# Designing a minibinder for a Paenibacillus beta-hydroxyacyl-ACP dehydratase

Target sequence: MTNPSEAYVRMIEQLPQRPPFRFVEQIDRYEAGQYLLASIRLQSVRGPMRCLPAFPEACVMEGLAQSAVLLVQLETGPLREGEVPILGSLFMRQSKAVAWHETLRYEVKPIRLLASQARIEATAYAAGEVVAEGELSLAKIQTLTKGG

Starting binder: MSENKKTYRLEFKLGGEDLLLVVEEDLETGELENRVKESAFFVRPYSEEEVEKIIEDIKEQLEEAEEEDPDDDLVKMKKKYLNQFLAMFEAVRQ

The predicted pose of the binder on its target:
Amino acid sequence: MTNPSEAYVRMIEQLPQRPPFRFVEQIDRYEAGQYLLASIRLQSVRGPMRCLPAFPEACVMEGLAQSAVLLVQLETGPLREGEVPILGSLFMRQSKAVAWHETLRYEVKPIRLLASQARIEATAYAAGEVVAEGELSLAKIQTLTKGG
Amino acid sequence: MSENKKTYRLEFKLGGEDLLLVVEEDLETGELENRVKESAFFVRPYSEEEVEKIIEDIKEQLEEAEEEDPDDDLVKMKKKYLNQFLAMFEAVRQ
């Protein structure tokens, strides 16, 4: 039995976002070519946002996108120096508000992966039920000017 | 099957960037469908200077929205997301 949890902690630490703007706490499972499961206990990020009655839709979108970045890095390699991820598109339908006491779980699956672009199917769960589902595309963009 | 759907096209000024958020509301269920296109707003890092400018822009847009019709559904939806963005970026402030 393999325990990859230390590698996964490092992957999360290498996300471009730092706490408290990081909405993924752990990678729960990765099956190459199939899916990545990640999660966050929402109480861990509530303090700064305690005035809001539920975990914001904008944060669900960001959490799905951050989970997709983790998937892309595992599938096609880590971000290179000077590369940042950029959201090409995101579609998300959220069917339920997500309460702060929940653990939000993200499931991201590759639809198509290229070296610098990806299309990804995304689903969020709370208490074993779907609360949001969608699809997104990501690109890796070099931040340095080229050709010029 | 798009009966009982309402679409909101929301454009936000967030620092040096614009975010176009298209929201479709299912009027029977209240479900929201969000679409974002070609945005660096999500998934990228922000400097402290960027965060402060984004917060300033959000507050200005909230003030402008407070002068609009409070019963207008577009105004309500715009304020909803502006308050979410404000909470997000105030949470990252050092």

The binder's third strand pairs with the edge of a target sheet, around L87 to Q94. The loop that follows reaches the target's Q17 and E62, and the binder's second helix lies over the target's F21 and P56 to C59. All structures and binding outcomes here come from computation, not measurement. Each round modifies the best design so far and is compared with it.

## The strand and the loop beyond it

Q: Binder V36 rests against target L87 and pairs backbones with L90, while binder K37 grazes target G88 and S89. What follows from V36→P with K37→E?

A: Predicted affinity decreases sharply, and no reliable pose emerges. Proline lacks a backbone NH and probably disrupts strand pairing, though K37→E may contribute.

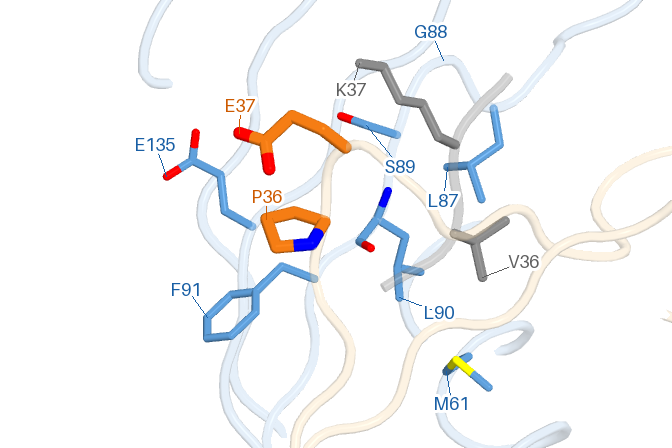
V36→P and K37→E overlaid on the earlier pose near target L87 to F91, with old side chains gray, new ones orange and target residues blue. Here and below, any dashes link polar atoms that lie close in one sampled model; some don't hold up in repeat predictions, and the text doesn't count them.

Q: Binder E38 makes a backbone hydrogen bond with target G88, and binder Y46 touches target F21. What about E38→R with Y46→S?

A: There is a large decrease in predicted affinity. R38 only brushes target L87, S46 finds no lasting partner, and binder V43 loses its bond to target E62. The loop seems to loosen, through either replacement or both.

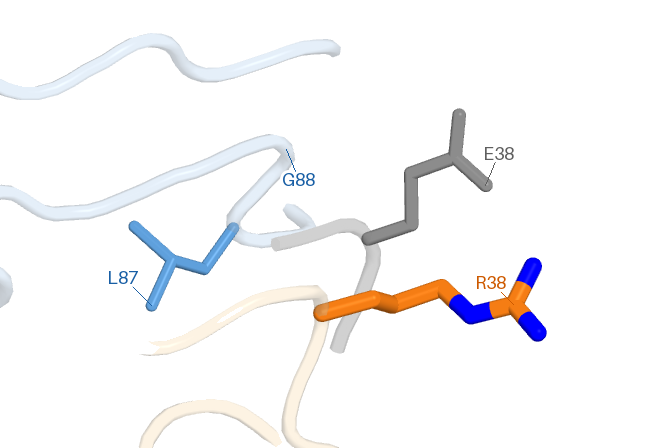
E38→R beside target L87 and G88.

Q: Binder E33 lies against target F91 and forms a salt bridge with R93. How does E33→L fare?

A: Predicted affinity decreases. Leucine touches target F91, M92 and R93, but this packing apparently cannot replace the charge pair.

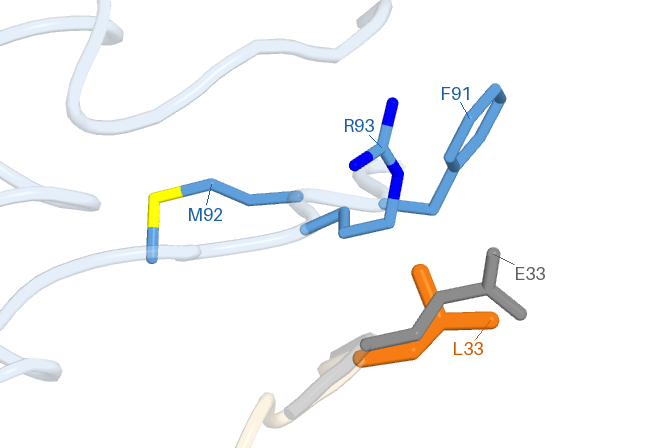
E33→L with target F91, M92 and R93.

Q: Binder V43 contacts target A65, V69 and P85, with backbone bonds to Q17 and E62. Binder Y81 skims target E57 and M61. What do V43→G and Y81→F do?

A: Predicted affinity increases, making this the best design so far. G43 keeps the backbone bonds, F81 remains peripheral, and binder F42 shifts from target L87 to L90. Glycine may let the loop settle more comfortably, but neither replacement is tested alone.

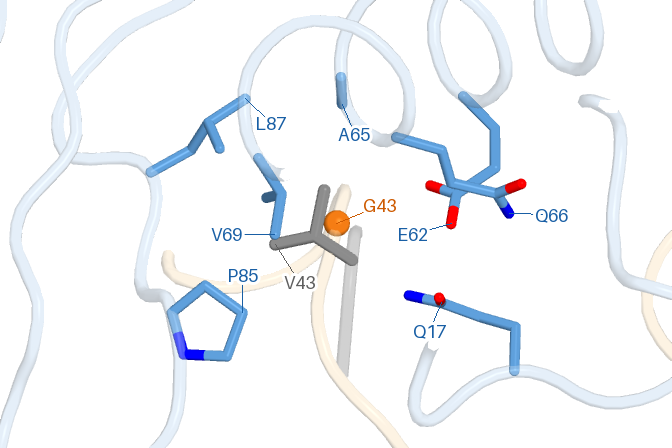
V43→G near target Q17, E62, A65, V69 and P85.

Q: Binder N34 touches target M61 and pairs backbones with M92. What happens with N34→F?

A: Predicted affinity is essentially unchanged, so the replacement is set aside. The ring contacts target E57, M61 and M92, and the pairing survives. Loop contacts also shift, perhaps offsetting any gain.

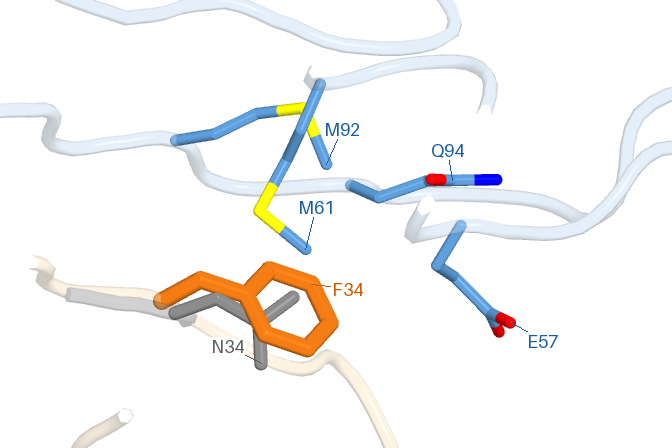
N34→F among target E57, M61 and M92.

Q: Binder V36 still pairs with target L90, and binder S39 lightly touches target L87 and G88. What comes of V36→G with S39→V?

A: A steep decrease in predicted affinity leaves the binder without a dependable pose. Glycine may make the strand too flexible, and valine may crowd the loop.

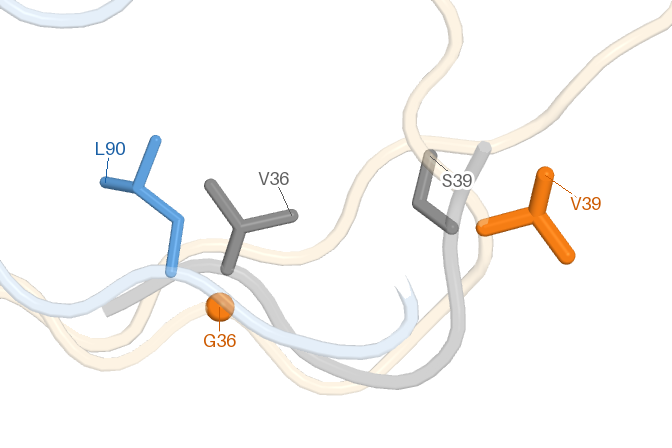
V36→G and S39→V overlaid on the earlier pose near target L90.

## The loop and the helix

Q: Binder P45 sits on target P16, and binder K80 forms a salt bridge with target E57. What about P45→W with K80→T?

A: Predicted affinity decreases greatly. W45 still meets target P16, but T80 has no steady contact. The missing salt bridge and the loss of proline's rigidity are both plausible causes.

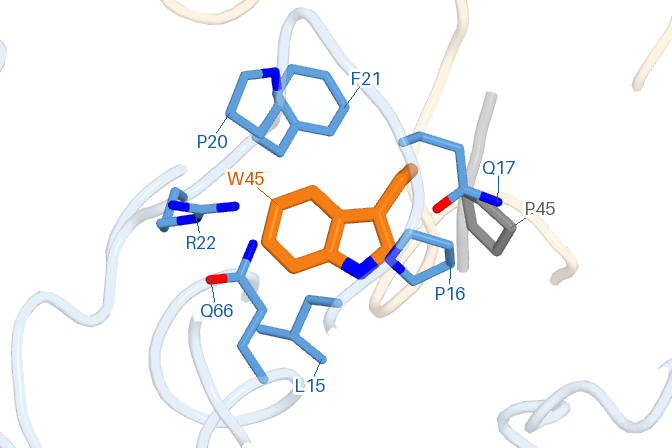
P45→W near target P16, Q17 and F21.

Q: Binder S39 makes only glancing contact with target L87 and G88. How does S39→W fare?

A: The decrease in predicted affinity is large. Tryptophan bonds to target E62 and leans on L87, but binder A40, F42 and G43 lose contact with target I86, L90 and Q17, respectively. Its bulk probably displaces the loop.

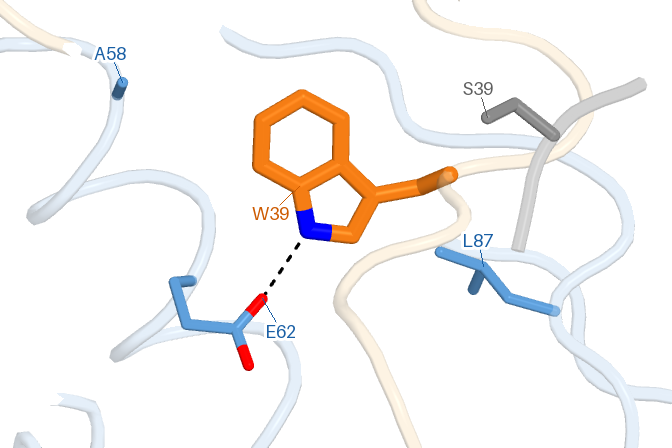
S39→W near target A58, E62 and L87, with the old binder overlaid on the new pose.

Q: Binder L32 pairs backbones with target Q94. Binder Q84 touches target P56 and hydrogen-bonds to E57 and the backbone of E57 and A58. What do L32→D and Q84→W bring?

A: Predicted affinity decreases drastically, and the pose becomes uncertain. Tryptophan is unlikely to reproduce glutamine's bonds, and aspartate suits strands poorly, so either could be responsible.

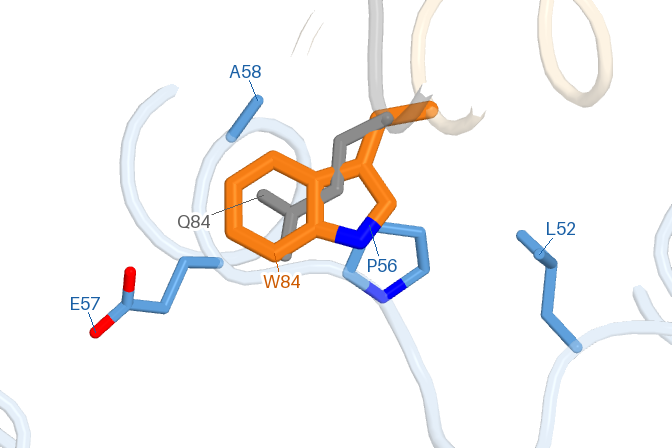
Q84→W near target L52, P56, E57 and A58.

Q: Binder K80 pairs with the charge of target E57, and binder A91 touches target P48. What follows from K80→E with A91→N?

A: Predicted affinity decreases. N91 bonds to the target backbone at R46 and M49, while E80 loses the salt bridge. That loss may outweigh the new bonds, although the replacements are not separated.

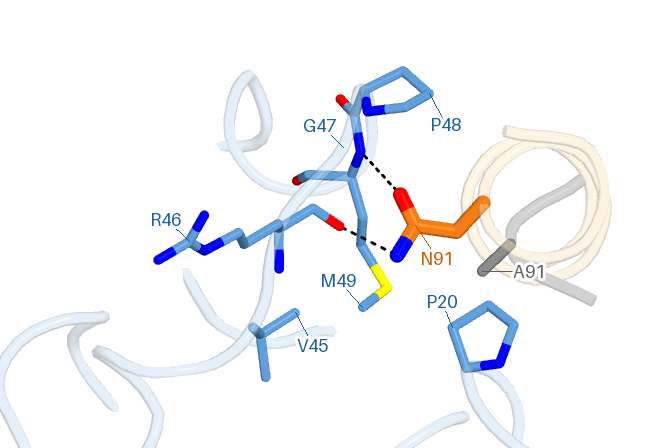
A91→N beside target R46, G47, P48 and M49.

## Contacts around the rim

Q: Binder E33 holds target F91 and R93, and binder V92 rests on target F21. What about E33→Y with V92→L?

A: The pair decreases predicted affinity. L92 still meets target F21, and Y33 lies against F91 and R93 without a salt bridge. As with leucine at 33, the missing charge is a likely cause.

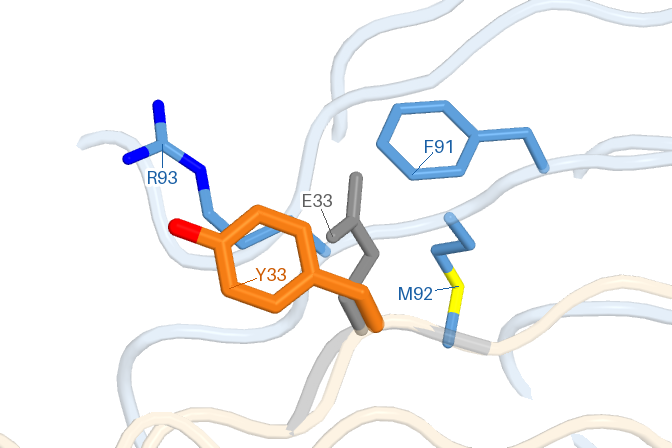
E33→Y with target F91, M92 and R93.

Q: Binder S39 grazes target L87 and G88, and binder A40 contacts target I86. What do S39→D and A40→V do?

A: A decrease in predicted affinity follows. D39 remains marginal, V40 has no stable partner, and binder F42 leaves target M61 and L90. This stretch may prefer small, uncharged residues.

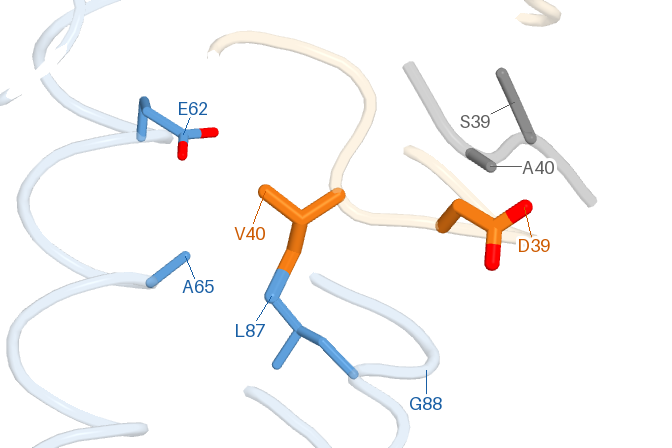
S39→D and A40→V near target E62, A65, L87 and G88, with the old binder overlaid on the new pose.

Q: Binder R44 only skims target Q17 and P85. What happens with R44→E?

A: Predicted affinity decreases steeply. E44 makes no lasting contact, and binder A40 and F42 slip off target I86 and L90. These small changes do not explain so large an effect, though the charge reversal might unsettle the loop.

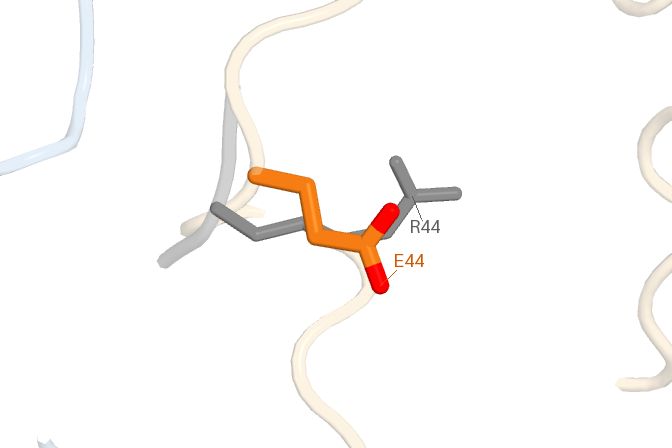
R44→E with the old binder overlaid on the new pose and no target residue close enough to draw.

Q: Binder E31 touches target R93 and S95, and binder A87 touches target L52. How do E31→Y and A87→E fare?

A: Predicted affinity holds about level, and neither is kept. Y31 bonds to the backbone of target S95, and E87 to that of target M49. Such bonds may merely replace bonds to water.

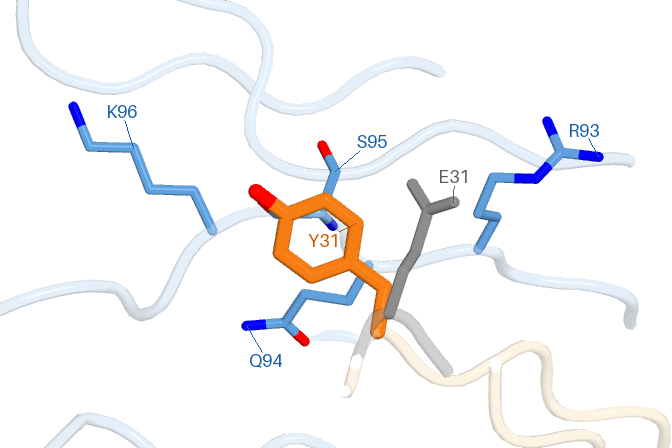
E31→Y near target R93, Q94 and S95.

## The helix face and the strand

Q: Binder F85 presses against target A58. What does F85→L do?

A: Predicted affinity increases, and this becomes the best design so far. L85 scarcely reaches target A58, and binder A87 loses target L52, so contacts do not explain the gain. A smaller side chain may seat the helix better.

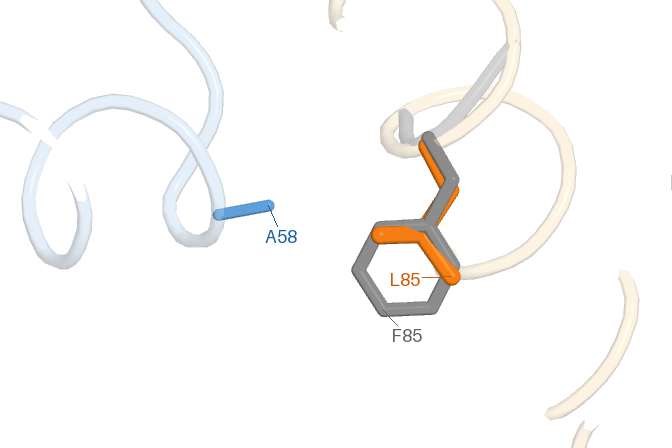
F85→L beside target A58.

Q: Binder N34 meets target M61 and M92, and binder E38 bonds to the backbone of target G88. What comes of N34→F with E38→P?

A: Predicted affinity increases, and both are kept. F34 contacts target E57, M61 and M92. P38 has no steady partner, but binder S39 now rests on target L87 and S89, and binder A40 pairs backbones with target L87. Proline may shape the loop favorably. N34→F alone was neutral, but on an earlier design, so the credit remains uncertain.

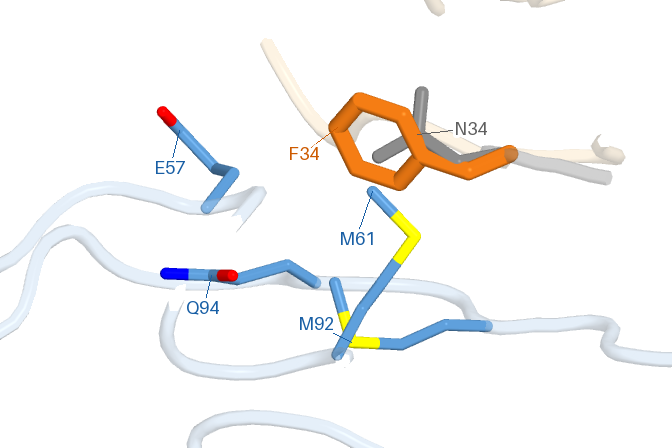
N34→F among target E57, M61, M92 and Q94.

## What the target wants

The best design overall carries N34→F, E38→P, V43→G, Y81→F and F85→L. Its modelled interface is confident, and its predicted affinity is far above that of the starting binder.

Final sequence: MSENKKTYRLEFKLGGEDLLLVVEEDLETGELEFRVKPSAFFGRPYSEEEVEKIIEDIKEQLEEAEEEDPDDDLVKMKKKFLNQLLAMFEAVRQ

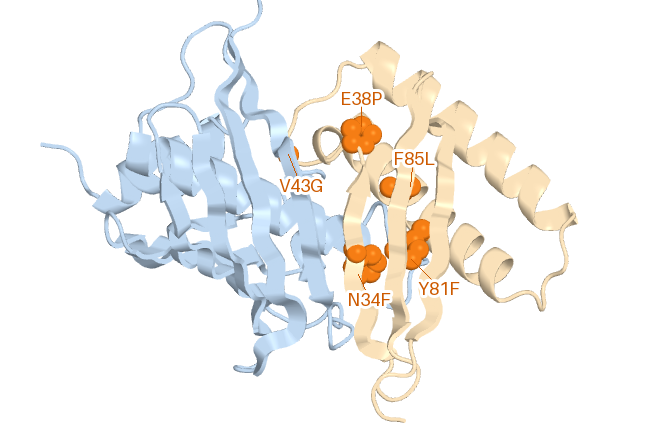
The final complex, with the target pale blue, the binder pale orange and side chains changed from the start as orange spheres.

The predictions favor a binder strand that pairs with the target's sheet edge, with strand-forming residues at 32 and 36, glutamate at 33 facing target R93, and room for phenylalanine at 34 against target M61.

In the binder's loop, they favor small residues at 39 and 40, F42 against target M61 and L90, a backbone bond from G43 to target E62, and keeping R44 and P45. Proline fits at 38.

On the binder's helix, the favored arrangement has K80 and Q84 engaging target E57, leucine at 85, and nonpolar M88, A91 and V92 covering target F21.

The predictions argue against bulk at binder position 39, glutamate at 44 and giving up either salt bridge. Proline or glycine at 36 also looks risky, though each is tried only alongside another replacement. Extra contacts alone do not reliably raise predicted affinity.